The starting design was a 117-residue nanobody (VHH) directed at a WYL domain-containing protein from Thermicanus, and the calculation could not settle on how it sat against that target. Every structure and binding effect described here was predicted by computer, and none was measured.

The target sequence: MRVLLRKALSQQRPIEVIYLDEKGLLTQRVIQVYHFDETHLFGYCFLRREPRTFRLDRILAMTETGKKRSKKIPV

The starting nanobody: QVQLQESGGGLVQPGGSLRLSCAASGFTFSILIMRWYRQAPGEEREFVAFIYLKTGLINYADSVKGRFTISRDNGKNTLYLQMNSLKPEDTAVYFCVANDRDDRDSWGQGTQVTVSS

Backbone model:
């Protein structure tokens, strides 16, 4: 997971994740990664259309996308 | 478990300045993102600014860039919005919003800013 996150950040490519939200529902998210540490991912969430944080232990699956981020990401 | 209280709104003439404050209480160490939103009558809420607390990354809506400054006081759990060169289109209720470690939002009640000649 950390290797993929580091790669996505350096390449400025969104990732797709399966995320377990606080209510226990599975959601698919496309995220442009801004920052991550040992516990959290911070990035633009295309589903929520705003920057959000995500617990790494709630990411059930992660894949790279083939698309680069646009020049300007809406906030 | 986080409570937010905005203050500092009021009536001001075009070209004037205001400083909004947002005092956070409760489980404030769980907060990761703080934001300002605004909403004018009959309009949807509009993003104004955010700060990501782990790195200090800040961003602004284009409509306020160069005029508004977001900042915080680490010792008092207070978020600020310094608003300069105010225009009538800045008239709105301004909300402070906190996003925590579990991707939950807490909203303040809002403070009215009115810019009128």

Residues are numbered sequentially along each chain, with no antibody scheme. Each step altered the baseline, meaning the best nanobody so far, and was compared with it.

The first step combined R35W in CDR1 with N59W in CDR2 and gave a poorer predicted binder. A positively charged arginine and a small polar asparagine both became bulky tryptophans. Neither version had a reliable placement on the target, so no contact could explain the loss, and the pair alone did not show which substitution was responsible.

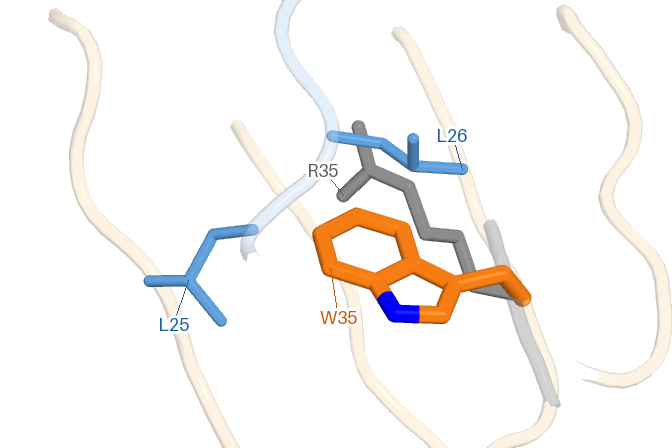
R35W near target Leu25 and Leu26, with the old binder laid onto the new pose; in close-ups the old side chain is gray, the new one orange and target residues blue. Throughout, dashed lines are the polar contacts of just the one model drawn; the text goes by what most predictions agree on, which may be fewer bonds.

Next, D100L and R101N in CDR3 left predicted binding about the same. Two neighbouring opposite charges gave way to a hydrophobic leucine and a neutral amide, preserving the loop's net charge. The binding geometry stayed uncertain, and the pair was not kept.

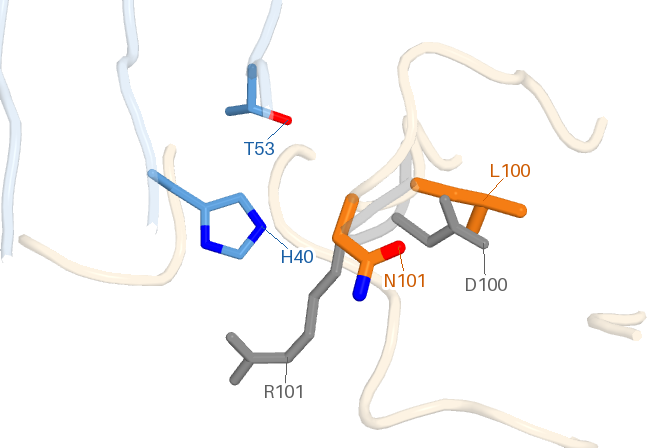
D100L and R101N with target His40 and Thr53.

I33S, in CDR1, was expected to hurt. Serine is smaller and more polar than isoleucine, so the substitution may have removed useful hydrophobic surface, though there were no dependable contacts to confirm this.

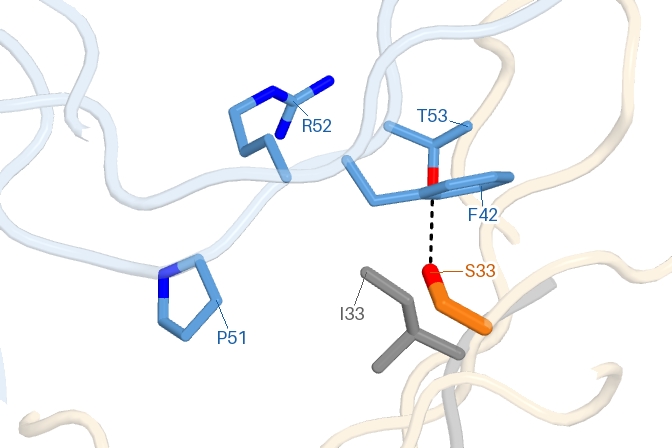
I33S with target Phe42, Pro51, Arg52 and Thr53.

The CDR3 substitution D103Y was disfavored by the calculation. It exchanged a short acidic side chain for a large neutral ring. With the complex still poorly defined, added bulk and lost charge were both possible causes.

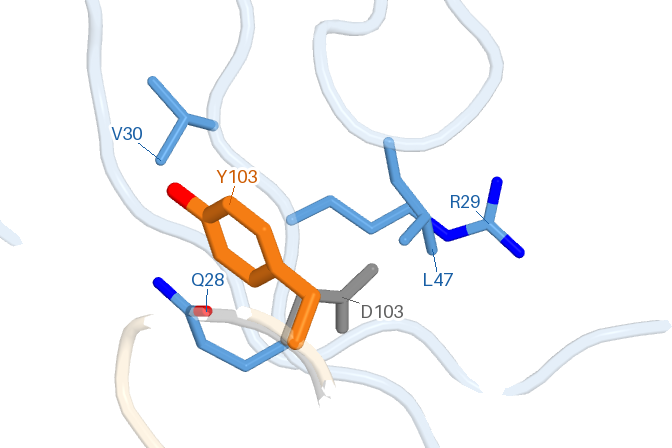
D103Y near target Gln28, Arg29, Val30 and Leu47, with the old binder laid onto the new pose.

Y52I in CDR2, together with D105T in CDR3, made a poorer predicted binder. The nanobody gave up an aromatic ring in one loop and a negative charge in another, receiving a branched side chain at each site. The unsettled models could not separate the two effects.

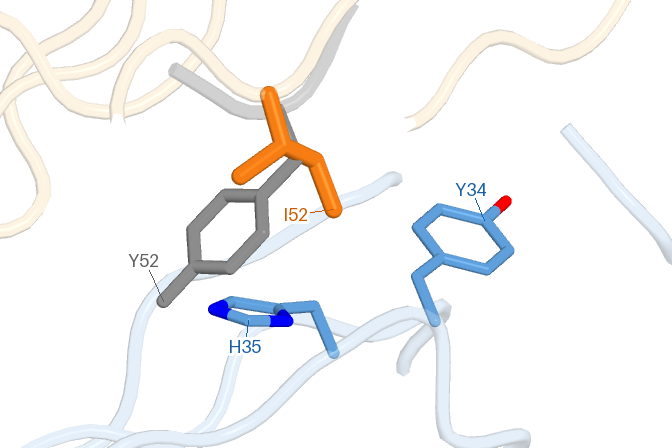
Y52I beside target Tyr34 and His35, with the old binder laid onto the new pose.

R35W was then tried alone and was expected to hurt. This showed that the CDR1 substitution was unfavorable even without N59W. Arginine's flexible reach and hydrogen-bond donors may have suited the site better than a rigid indole ring, although no partner could be assigned with confidence.

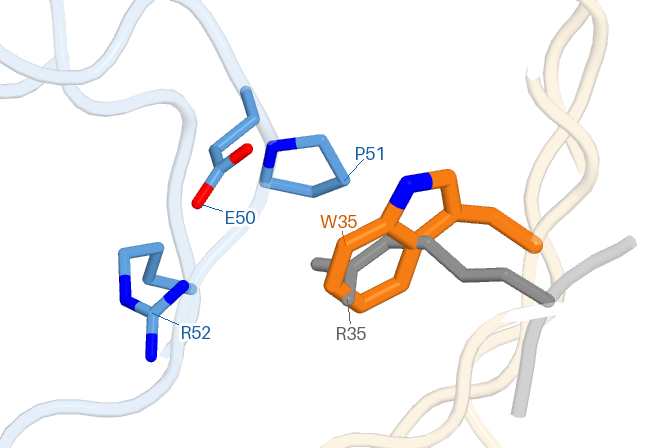
R35W with target Glu50, Pro51 and Arg52.

Back in CDR3, D103N yielded a poorer predicted binder. Asparagine is nearly the same size and shape as aspartate but carries no charge. Even without a trustworthy structure, this suggested that lost charge, common to both the tyrosine and asparagine variants, was the problem.

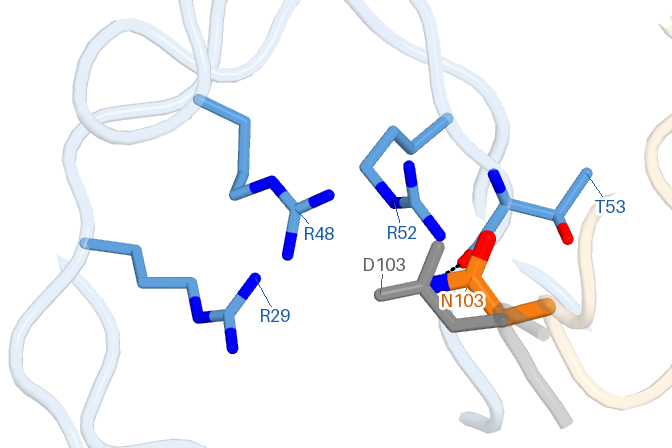
D103N with target Arg29, Arg48, Arg52 and Thr53.

R104E, at the next position in the loop, was expected to hurt. It reversed a positive charge and left four acidic residues in a row, from nanobody position 102 to 105. Repulsion among them may have disturbed CDR3, but the arrangement of the two proteins was too doubtful for contacts to supply an answer.

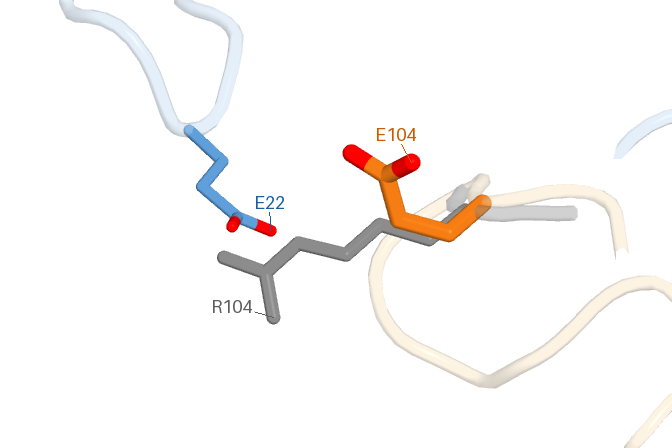
R104E with target Glu22.

D103E made no appreciable difference to predicted binding. Glutamate keeps the carboxylate on a side chain one carbon longer, so the result fitted a need for negative charge at this CDR3 position, with some freedom in length. The placement remained unresolved, and aspartate stayed in the baseline.

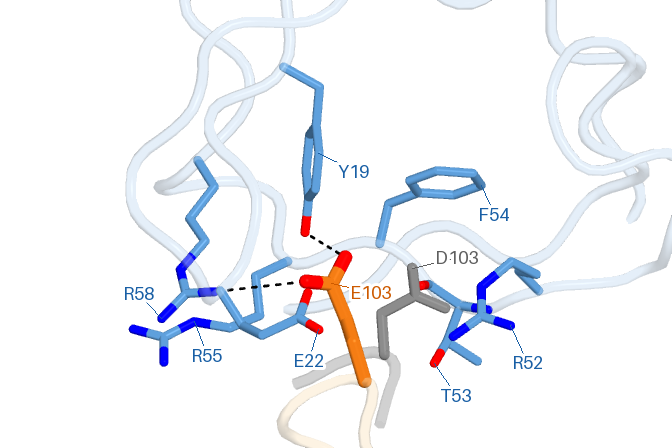
D103E among target residues including Arg52, Thr53, Arg55 and Arg58.

One residue earlier in CDR3, D102G was disfavored by the calculation. Glycine both removes the acidic side chain and loosens the backbone, and the models were too uncertain to say which mattered. The baseline was still the starting design.

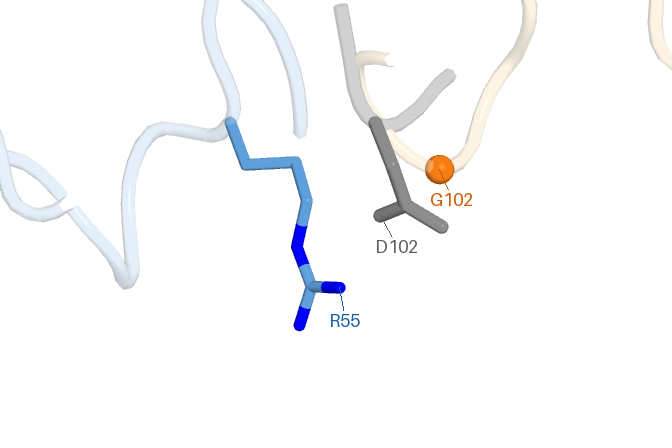
D102G with target Arg55.

T55V, in CDR2, produced a better predicted binder and became the new baseline. Valine has almost the shape of threonine, with a methyl group in place of the hydroxyl. Where the threonine version had no clear placement, this one adopted a defined pose, with the nanobody's Val55 resting against target His35. A plausible reading is that a fully nonpolar side chain suited the histidine ring, since burying a hydroxyl is costly unless it finds a hydrogen-bond partner.

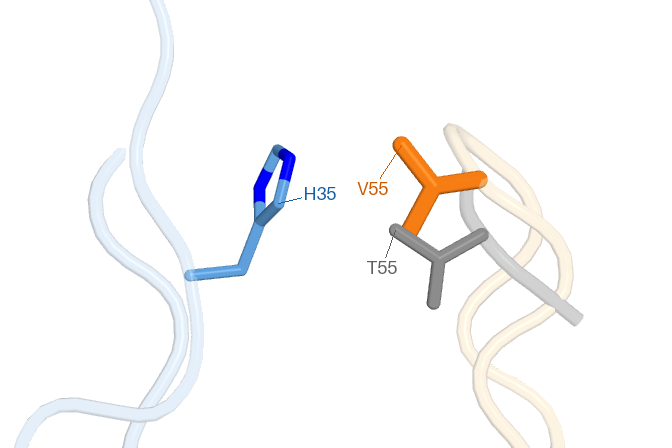
T55V with target His35.

N99T, in CDR3, was expected to help greatly, and it was carried forward. Asn99 had only grazed target Arg52 and Thr53, and Thr99 merely brushed Arg52, so its own contacts did not explain the gain. The larger changes lay elsewhere: the nanobody's Asp103 gained hydrogen bonds to the backbone and side chain of target Thr53, while the nanobody's Tyr52 stopped packing against that threonine. The branched side chain at position 99 may have shaped the loop so that Asp103 met the target more favorably.

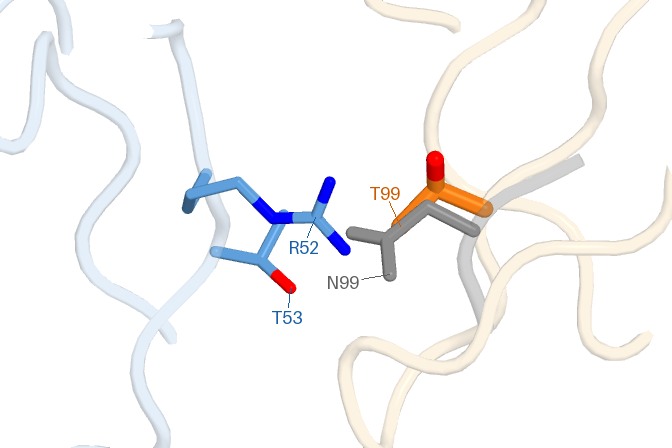
N99T with target Arg52 and Thr53.

F29S in CDR1 and R101S in CDR3 were together favored by the calculation, and both joined the baseline. Position 29 made no lasting contact with the target as either phenylalanine or serine. The nanobody's Arg101 had lain against target His40 and hydrogen-bonded to it through its own backbone; Ser101 kept the bond and gave up the packing. No new contact accounted for the improvement. Removing a positive charge may have helped against an arginine-rich target surface, but neither substitution was tested alone, so neither could be credited.

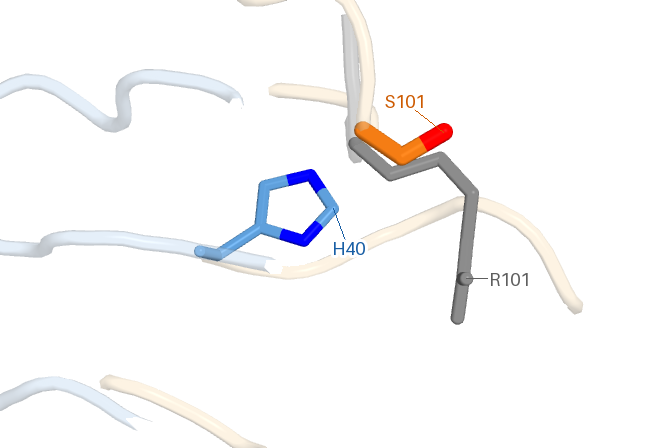
R101S with target His40.

L32G, in CDR1, gave a far poorer predicted binder. The nanobody's Leu32 had nestled against target His40 and Thr53, and with glycine there the complex no longer had a well-defined arrangement. The leucine probably filled space between those residues that glycine left empty, and a more flexible backbone may have added to the cost.

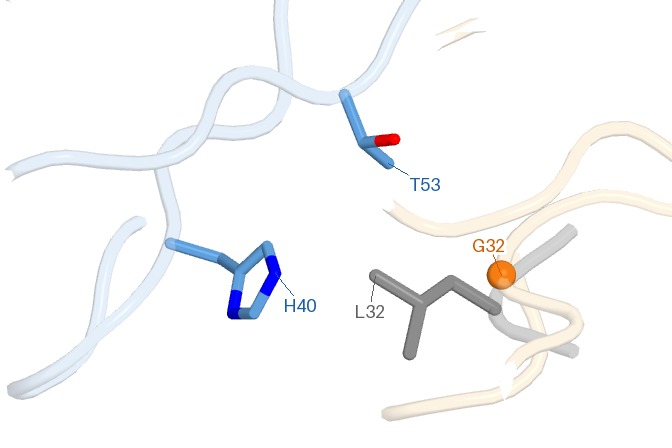
L32G with target His40 and Thr53.

In CDR2, F50V was strongly disfavored by the calculation. The nanobody's Phe50 had pressed against target Phe42 and Pro51, two rings that offer good surfaces for an aromatic partner. The valine variant could not be placed reliably. Since valine is also hydrophobic, the result suggested that this site needed the reach or flat face of the ring as well.

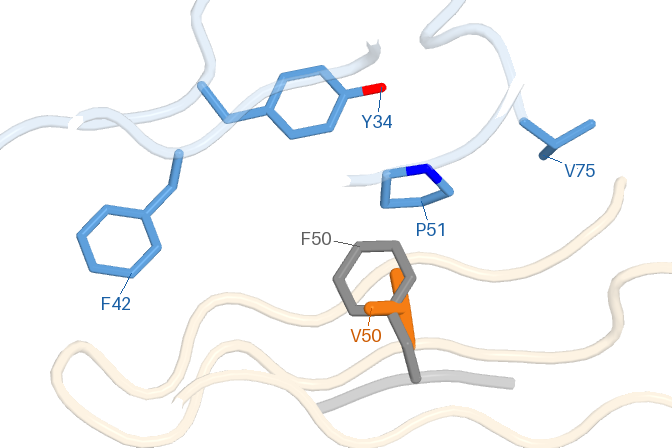
F50V with target Tyr34, Phe42, Pro51 and Val75.

K54Q, in the same loop, was expected to hurt greatly. The nanobody's Lys54 had lain alongside target Asp37, formed a salt bridge with it, and hydrogen-bonded to target Thr39 and His40. Gln54 made only a hydrogen bond to Asp37. The neutral amide apparently could not stand in for a charged amino group that paired with the acid while also reaching its polar neighbours.

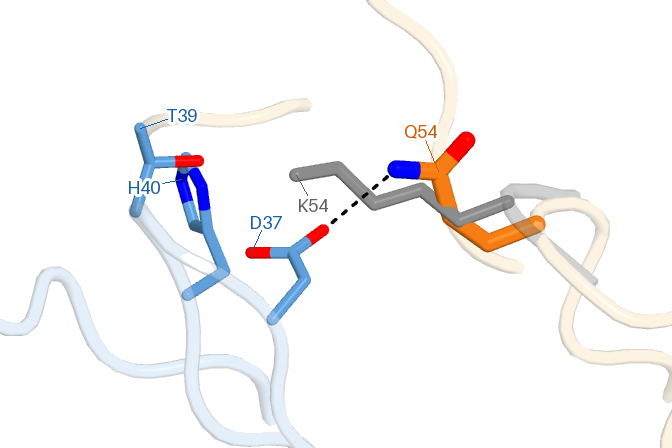
K54Q with target Asp37, Thr39 and His40.

The CDR3 substitution D103R made a much poorer predicted binder. In the baseline, Asp103 formed salt bridges with target Arg48 and Arg52. It also rested against Arg52, hydrogen-bonded to it through its own backbone, and bonded to the backbone of target Thr53. With arginine in its place, the nanobody lost its settled position. Putting a positive charge beside two target arginines likely turned attraction into repulsion, in keeping with the earlier steps in which only glutamate was tolerated here.

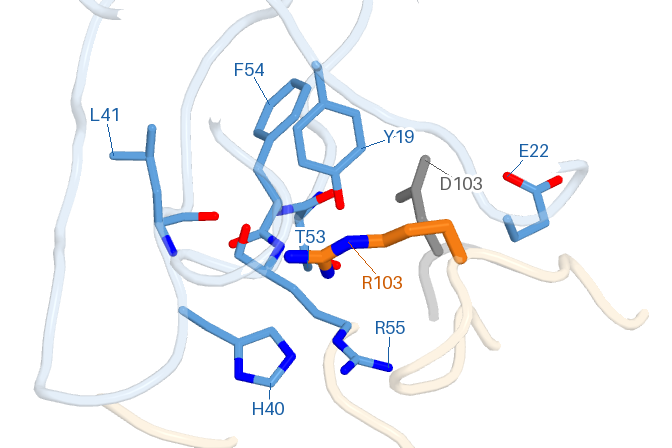
D103R among target residues including His40, Thr53, Phe54 and Arg55, with the variant laid onto the earlier design's pose.

The best design overall carried F29S, T55V, N99T and R101S. It was a far better predicted binder than the starting nanobody, and its interface was modelled with confidence.

The final nanobody: QVQLQESGGGLVQPGGSLRLSCAASGFTSSILIMRWYRQAPGEEREFVAFIYLKVGLINYADSVKGRFTISRDNGKNTLYLQMNSLKPEDTAVYFCVATDSDDRDSWGQGTQVTVSS

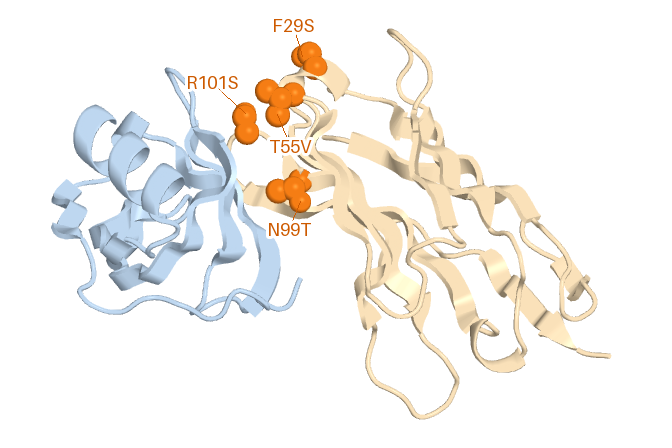
The whole final complex, with the target in pale blue, the nanobody in pale orange and the side chains that differ from the start as orange spheres.

Against this target, the predictions favored a binder that covered the strand surface around target Phe42 with sizeable nonpolar side chains. The nanobody's Ile33, Phe50, Tyr52 and Leu57 all met that ring, while its Leu32 lay on target His40 and Thr53, its Val55 on target His35, and its framework Phe47 on target Val75. Shrinking nanobody position 32, 33 or 50 was disfavored, and valine was preferred to threonine at 55.

Around that patch, the predictions favored matched charges: a lysine at nanobody position 54 for target Asp37, and acidic CDR3 residues for the target's arginines. The nanobody's Asp103 paired with target Arg48 and Arg52, its Asp102 with target Arg55, and its Asp105, never changed alone, with target Arg52. Threonine was preferred at position 99, perhaps for positioning that loop. The nanobody's Arg35 added a hydrogen bond to the backbone of target Pro51, and its Tyr37 one to target Glu50. By these calculations, a binder should avoid tryptophan at 35, glutamate at 104, smaller side chains over the nonpolar patch, and loss of the matching charge at 54, 102 or 103.